# Mutating a minibinder against a Populus glutaredoxin domain-containing protein

The target is a glutaredoxin domain-containing protein from Populus.

Target sequence: MDVVNAMIQEKPVVIFTKSSCCMSHSIESLIRGFGANPTIYQLDQLPNGHQIERALVQLGFRQSVPVVFVGQKLVGNERQVMSLHVKNQLVPLLIQAAENDKSNRSEPLNATSYPDRITLFANY

Starting binder sequence: SNPLVEAVRQLARIYKEKEAYFFAYAVLLLVAEFPASEEALEEIAEIAKEYAKKHGKYKEDLRKHYESDEEYRKNPRVKRLFELIMSN

Predicted structure:
């Protein structure tokens, strides 16, 4: 619980995966295609990967990767991400997560950054 | 205007040549998950056919996915979509 919470803080999109998981690549490509920049944790490449897996199982993920968080909220695997996409809810969540991340920074947001992001998301 | 059709159209723009496998998987998953009229299935098939013209492995990957999962073959919408895409 604490390790997963620490890993998702201040990161708009987090994907827990394994290097062999082809569906994680699919979800990463989708999210990047909307202009978001996911943080990828490949559990089989981390020294504490088993600890993280056990924490994810306690959250209800029974050894299923990818595990996707948007705005520090658990979305689920590829099925839940695609469901949000069809419902036109994925892109708004990505935008909200990006805005919340910028509001937590000491660096002020400027108009150039906002229009570029909004335009990119709106193109999908 | 149909959300499922638009979602598939957006996926077709996102997934490039090397990712045809992922588009094949996503299309079958979405049609299995969400109800669709015959008109919606026809629109999705047209998107998939246009994608197939640009991405030569797509139909092969789609067939592999469709044949690998009995639940797709039992789903009338997925079966109908597969037939529409693979027809000439």
């Amino acid at each position: 619980m604490d390790v997963v919470n620490a890993m998702i803080q201040e990161k708009p999109v987090v994907i827990f995966t394994k290097s062999s998981c082809c569906m994680s690549h699919s979800i990463e490509s989708l999210i990047r295609g909307f202009g978001a920049n996911p943080t990828i944790y490949q559990l089989d490449q981390l020294p504490n990967g088993h600890q993280i897996e056990r924490a994810l199982v306690q959250l209800g993920f029974r050894q299923s990767v990818p595990v996707v968080f948007v705005g520090q909220k658990l979305v689920g695997n590829e099925r839940q991400v695609m469901s949000l996409h069809v419902k036109n809810q994925l892109v708004p969540l990505l935008i909200q997560a990006a805005e919340n991340d910028k509001s937590n920074r000491s660096e002020p947001l400027n108009a150039t950054s906002y229009p570029d992001r909004i335009t990119l998301f709106a193109n999908y | 205007s149909n959300p499922l059709v638009e979602a598939v159209r957006q996926l077709a723009r996102i997934y490039k040549e090397k990712e045809a496998y992922f588009f094949a998987y996503a299309v079958l998953l979405l049609v299995a998950e969400f109800p669709a009229s015959e008109e919606a299935l026809e629109e999705i098939a047209e998107i998939a056919k246009e994608y197939a013209k640009k991405h030569g492995k797509y139909k092969e990957d789609l067939r592999k996915h469709y044949e690998s999962d009995e639940e797709y073959r039992k789903n009338p919408r997925v079966k109908r979509l597969f037939e529409l895409i693979m027809s000439n």

All structures here are computer models, and the effects on binding are predicted from them rather than measured.

## Round 1: A7H

Ala7, in the binder's first helix, rests against target His85 and Val86 and makes a backbone hydrogen bond to His85. What would you expect A7H to do to binding?

Result: It is predicted to weaken binding greatly. No reliable bound arrangement emerges, perhaps because the histidine ring cannot fit. The parent sequence, meaning the best design so far, changes only when a mutation improves on it, so Ala7 stays.

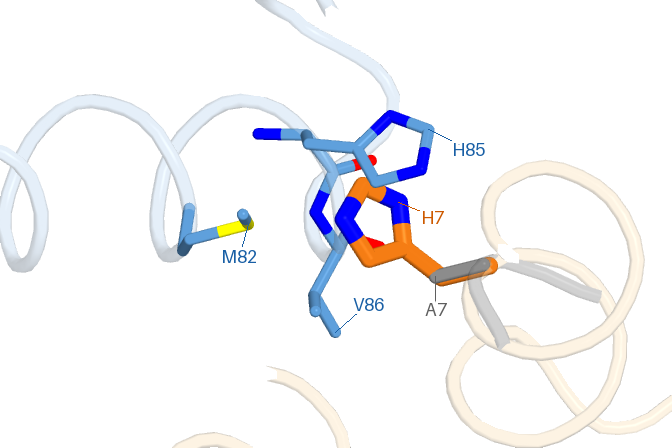
A7H laid onto the parent's pose near target Met82, His85 and Val86, with the old side chain gray, the new one orange and target residues blue. Here and below, any dashes link polar atoms that lie close in one sampled model; the text counts only contacts that most of the models share.

## Round 2: A26G

Ala26, in the binder's second helix, only grazes target Met82. How does A26G change binding?

Result: It erodes predicted binding. Gly26 still grazes Met82, but hydrogen bonds from binder Tyr15 to target Ser26 and binder Glu19 to target His25 disappear. Glycine's flexibility may loosen the helix.

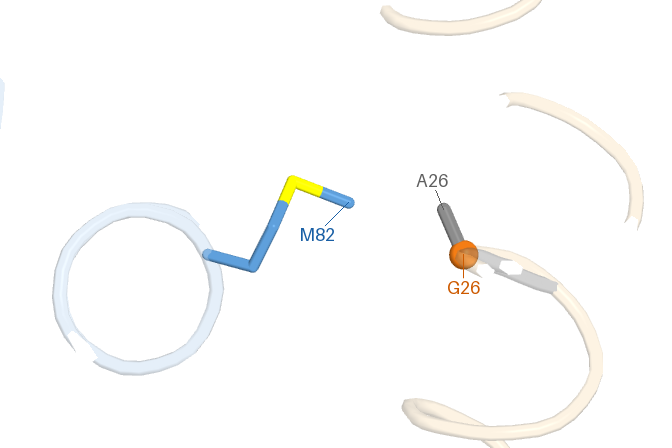
A26G beside target Met82, with the old binder laid onto the new pose.

## Round 3: A7V

Binder Ala7 meets target His85 and Val86 with just a methyl group for a side chain. Does A7V improve on the parent sequence?

Result: No, predicted binding declines sharply. Val7 touches both residues but loses the backbone hydrogen bond, and binder Gln10 and Leu11 stop packing against His85. As with histidine, the extra bulk probably does not fit.

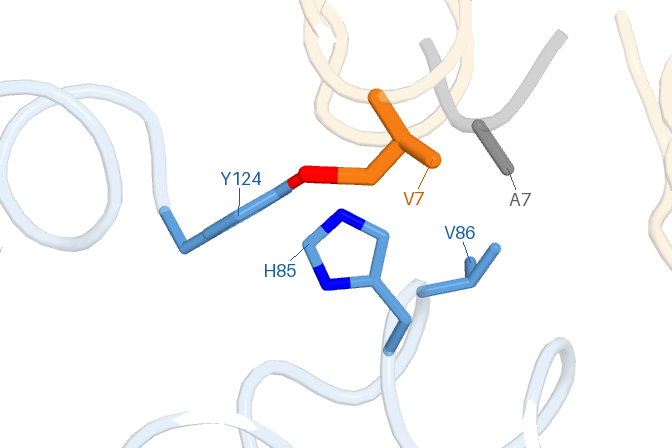
A7V with target His85, Val86 and Tyr124.

## Round 4: F22W

Phe22, in the binder's second helix, lies across target Cys22, His25 and Ser26. What's the verdict on F22W?

Result: Unfavourable, with much weaker binding predicted. The binder cannot be placed with confidence. Tryptophan is also aromatic, but its double ring may be too large to lie against this target helix.

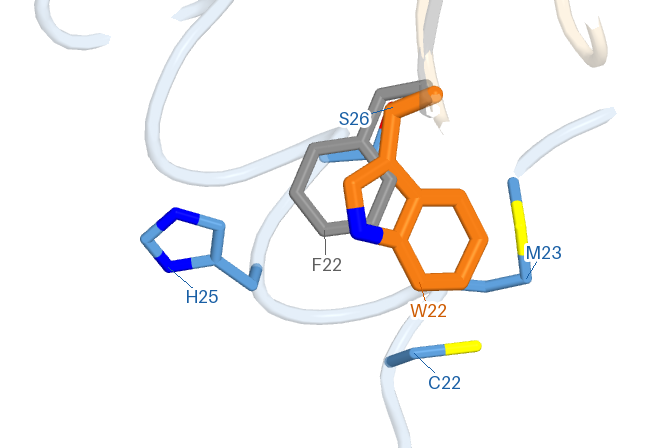
F22W laid onto the parent's pose near target Cys22, Met23, His25 and Ser26.

## Round 5: P3E

Pro3, early in the binder's first helix, brushes target Val86 and Asn88. Does the P3E variant gain or lose affinity?

Result: Neither; predicted affinity is about the same, and Pro3 stays. Glu3 brushes the same residues, probably too lightly to matter. Binder Glu19 loses its hydrogen bond to target His25 at no apparent cost.

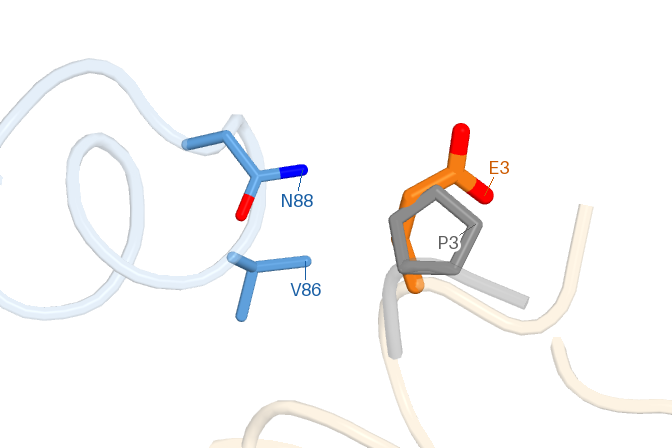
P3E with target Val86 and Asn88.

## Round 6: E33V

Glu33, in the binder's second helix, forms a salt bridge with target Arg79. What, if anything, should E33V do to binding?

Result: It is expected to weaken it. Val33 hardly reaches Arg79 and has no charge to pair with it. The missing salt bridge is the likely cause, though binder Leu4, Tyr15 and Glu19 also lose contacts.

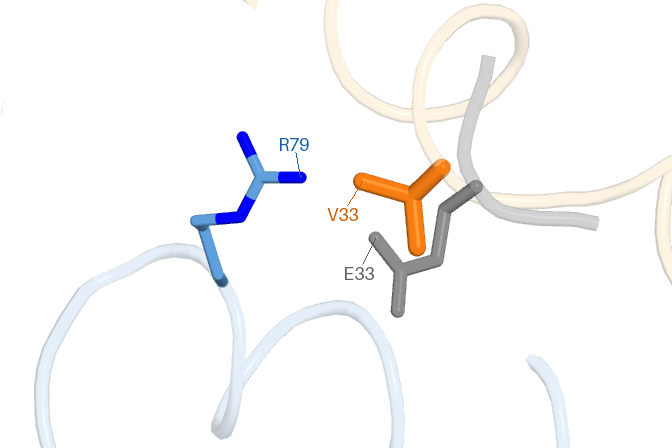
E33V with target Arg79.

## Round 7: I14T

Ile14, in the binder's first helix, nestles against target Leu30, Gly33 and Phe34. How does I14T affect binding?

Result: It severely erodes predicted binding, leaving no dependable model of the complex. Threonine is smaller and carries a hydroxyl, which probably suits this nonpolar patch poorly.

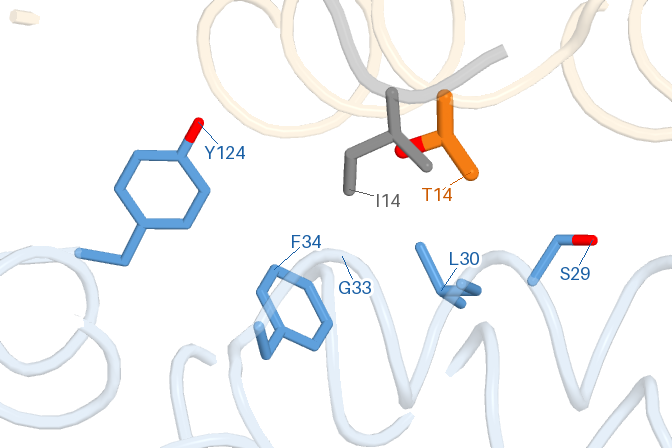
I14T with target Ser29, Leu30, Gly33, Phe34 and Tyr124.

## Round 8: Y15F

Tyr15, in a binder loop, touches target Ser26 and Ser29 and hydrogen-bonds to Ser26, including its backbone. Does Y15F bind better than the parent sequence?

Result: Yes, predicted binding improves, and Y15F joins the parent sequence. Phe15 gives up the hydrogen bonds and sits against target Ser26 and Leu30. Binder Tyr21 gains packing and a hydrogen bond with target Cys22, while binder Phe22 leaves Cys22 and His25. Burying a hydroxyl means stripping away its water, so a plain ring beside leucine may be more favourable.

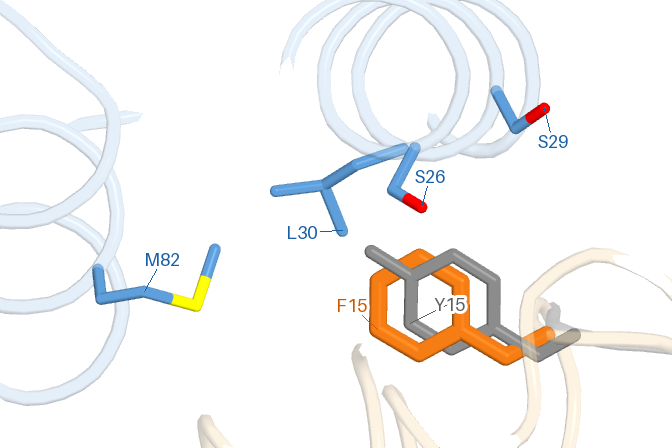
Y15F with target Ser26, Ser29, Leu30 and Met82.

## Round 9: A26L

Binder Ala26 still makes only glancing contact with target Met82. What's the verdict on A26L?

Result: Favourable: modelled binding improves, and A26L is carried forward. Leu26 presses against target Ser26 and Met82. The binder shifts, bringing its Phe15 and Phe22 onto target Ser29 while giving up some contacts with His85 and Val86. Leucine probably fills space that alanine and glycine leave empty.

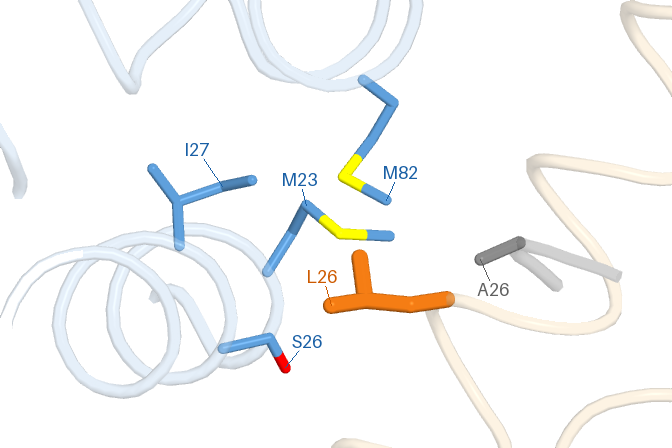
A26L with target Met23, Ser26, Ile27 and Met82.

## Round 10: F15H

Binder Phe15 now lies against target Ser29 and Leu30. Does F15H gain or lose affinity?

Result: It loses a great deal of predicted affinity. His15 trades that packing for a hydrogen bond to target Ser26, and binder Ala7 loses its bond to target His85. As with tyrosine, a polar contact here seems worth less than nonpolar packing.

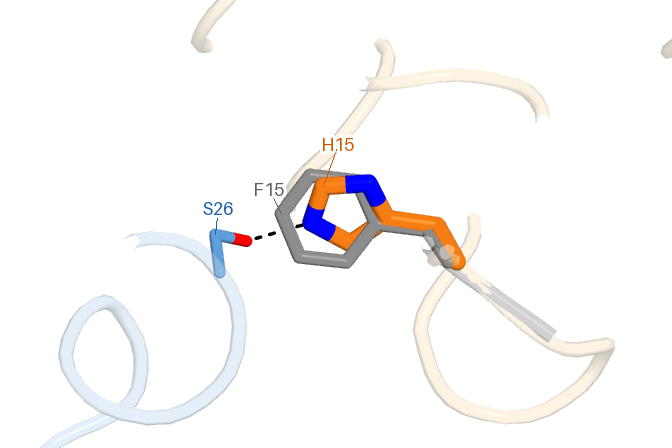
F15H beside target Ser26, with the old binder laid onto the new pose.

## Round 11: I14L

In the current parent sequence, binder Ile14 contacts target Gly33 and Phe34. What would you expect from I14L?

Result: Little or no change in binding is predicted, so Ile14 stays. Leu14 meets target Leu30, Gly33 and Phe121, while binder Leu11 swaps target Met82 for His85. The patch appears to accept either shape of medium-sized hydrophobic side chain.

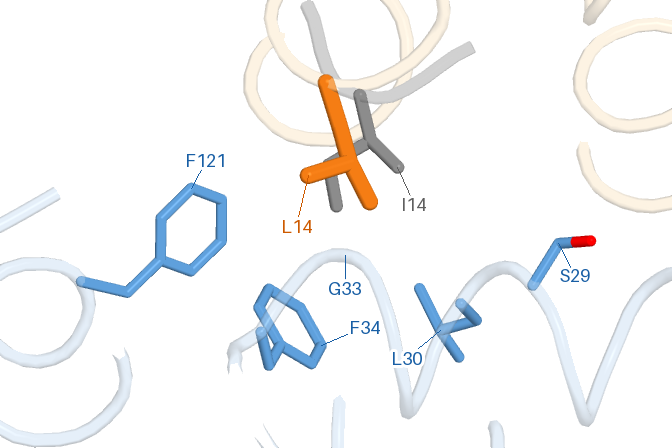
I14L with target Ser29, Leu30, Gly33, Phe34 and Phe121.

## Round 12: L4D

Leu4, in the binder's first helix, now only skims target Val86. How does L4D change binding?

Result: It greatly erodes predicted binding, and no convincing pose is found. So faint a contact does not explain the loss. Leucine may support the binder's own fold in a way that charged aspartate cannot.

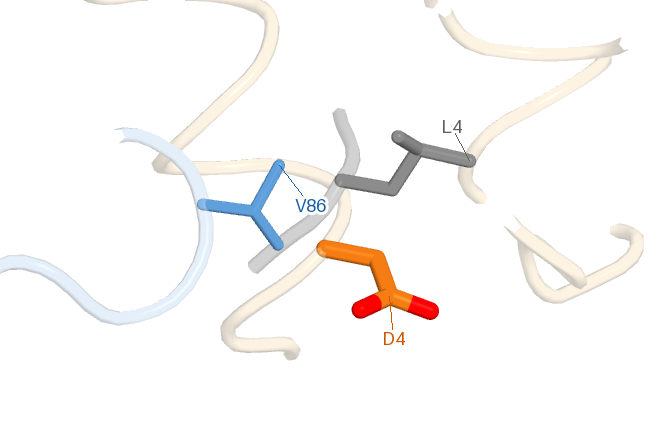
L4D laid onto the parent's pose near target Val86.

## Round 13: F15M

The ring of binder Phe15 spans target Ser29 and Leu30. Is F15M an improvement on the parent sequence?

Result: No, computed binding declines. Met15 keeps only Leu30, and binder Leu26 comes away from target Ser26. Methionine is hydrophobic, but its flexible chain probably replaces only part of the ring's flat surface.

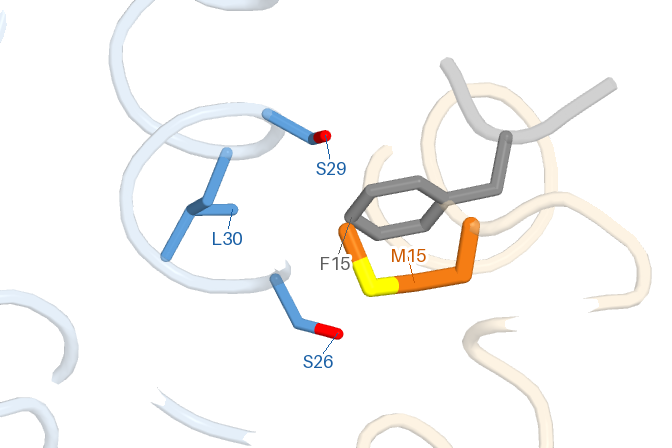
F15M with target Ser26, Ser29 and Leu30.

## Round 14: F15A

Binder Phe15 remains in place against target Ser29 and Leu30. What's the verdict on F15A?

Result: Unfavourable, with far weaker binding predicted. Ala15 has no lasting contact with the target, the pose shifts, and binder Phe22, Tyr25 and Leu26 each lose packing. Despite new contacts elsewhere, a methyl group seems too small to hold this part of the interface together.

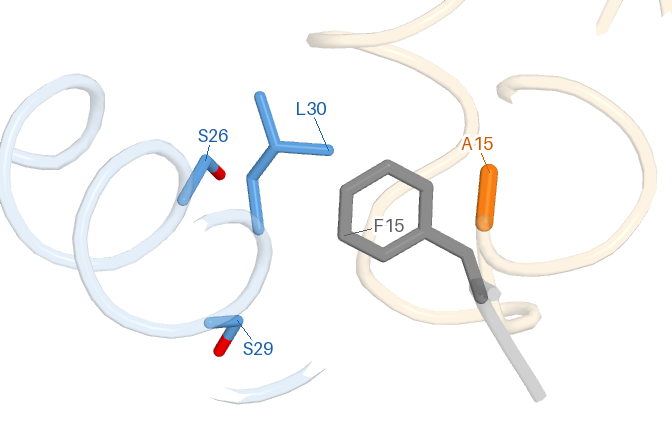
F15A with target Ser26, Ser29 and Leu30.

## Round 15: I14W

Binder Ile14 sits on target Gly33 and Phe34. Does the I14W variant gain or lose affinity?

Result: It is predicted to lose affinity by a wide margin. Trp14 touches the same residues, but the binder moves, and its Ala7 and Gln10 lose contacts around target His85. The bulky ring probably levers the first helix out of position.

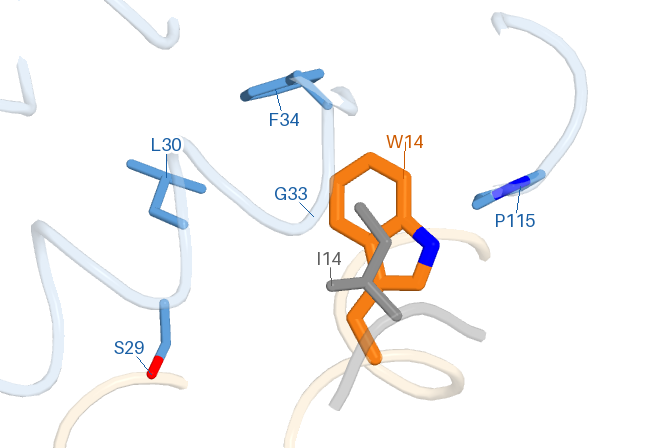
I14W with target Ser29, Leu30, Gly33, Phe34 and Pro115.

## Round 16: E33D

Binder Glu33 leans on target Arg79 and forms a salt bridge with it. What should E33D do to binding strength?

Result: Essentially nothing, by prediction, and Glu33 stays. The shorter Asp33 loses the packing but keeps the salt bridge. Set beside the valine result, this suggests that charge matters more than length.

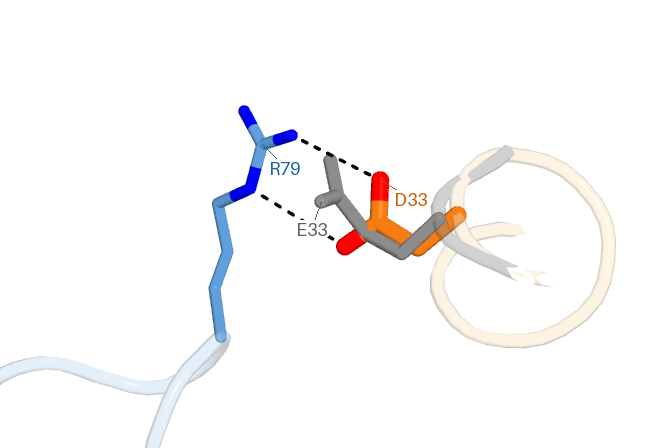
E33D with target Arg79.

## Round 17: P3K

Binder Pro3 lies just within reach of target Val86. How does P3K change binding?

Result: It leaves modelled binding about as it is, and the parent sequence keeps Pro3. Lys3 makes the same faint contact. Tolerance of both lysine and glutamate suggests that this position adds little to the interface.

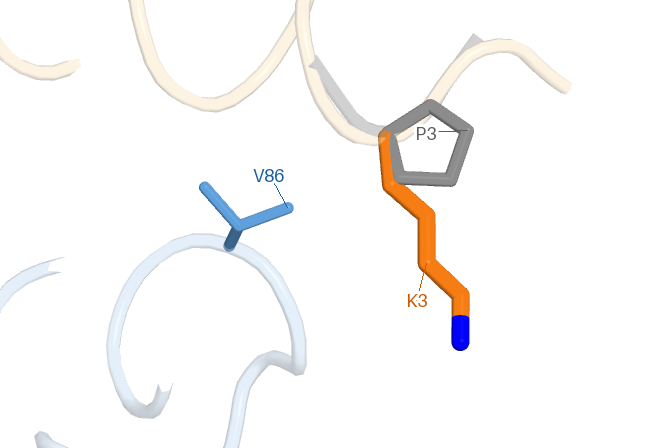
P3K with target Val86.

## Round 18: L29S

Leu29, in the binder's second helix, rests on target Glu78 and Met82. Does L29S bind better than the parent sequence?

Result: No, predicted binding falls steeply. The new serine holds no steady contact, and binder Glu33 loses its packing against target Arg79. Hydrogen bonds gained elsewhere apparently cannot replace leucine's hydrophobic cover of Met82.

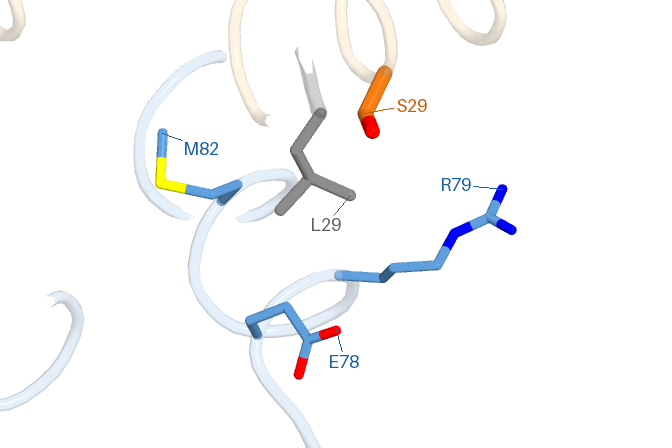
L29S with target Glu78, Arg79 and Met82.

## Round 19: Y25N

Tyr25, in the binder's second helix, lies against target Cys22 and Met23. What's the verdict on Y25N?

Result: Favourable: predicted binding improves, and Y25N enters the parent sequence. Asn25 touches target Met23 and Ser26 and hydrogen-bonds to Ser26. Binder Tyr21 settles against target Cys22, and binder Leu11 regains target His85. The compact amide may offer the serine a partner while making room for neighbouring side chains.

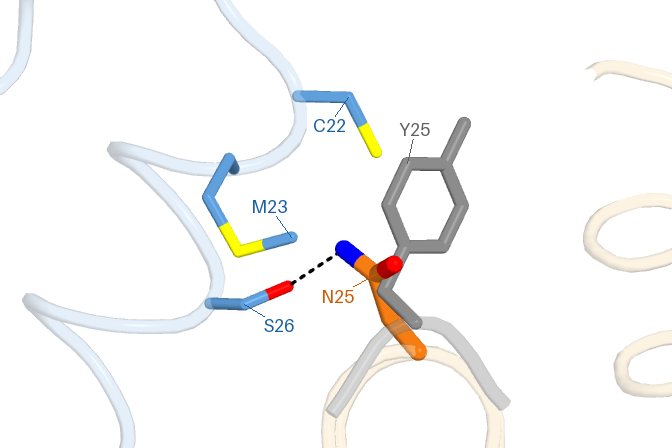
Y25N with target Cys22, Met23 and Ser26.

## Which design comes out best?

The best design carries Y15F+Y25N+A26L. It is predicted to bind far better than the starting design, and its interface is modelled with confidence.

Final binder sequence: SNPLVEAVRQLARIFKEKEAYFFANLVLLLVAEFPASEEALEEIAEIAKEYAKKHGKYKEDLRKHYESDEEYRKNPRVKRLFELIMSN

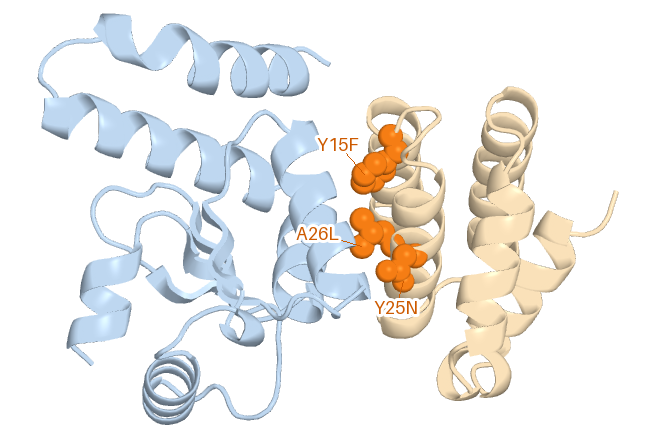
The whole final complex, with the target pale blue, the binder pale orange and the Y15F+Y25N+A26L side chains as orange spheres.

## What does this target want from a binder?

The predictions favor a largely hydrophobic face with closely matched side-chain sizes. Binder Leu11, Leu26, Leu29 and Leu30 gather around target Met82, and binder Phe34 covers target Ser83 and Val86. Phenylalanine does best among the residues tried at binder positions 15 and 22, along the target helix bearing His25, Ser29 and Leu30. Position 14 suits isoleucine or leucine near target Gly33, and position 7 favors small alanine beside target His85.

The favored polar residues are asparagine at binder position 25, hydrogen-bonded to target Ser26, and either acidic residue at position 33, paired with target Arg79. Position 3 tolerates either charge.

In the binder, the predictions argue against added bulk at position 7, tryptophan at 14 or 22, small or polar replacements at 14, 15 and 29, glycine at 26, valine at 33 and aspartate at 4. Extra hydrogen bonds do not appear to make up for losing the central hydrophobic packing.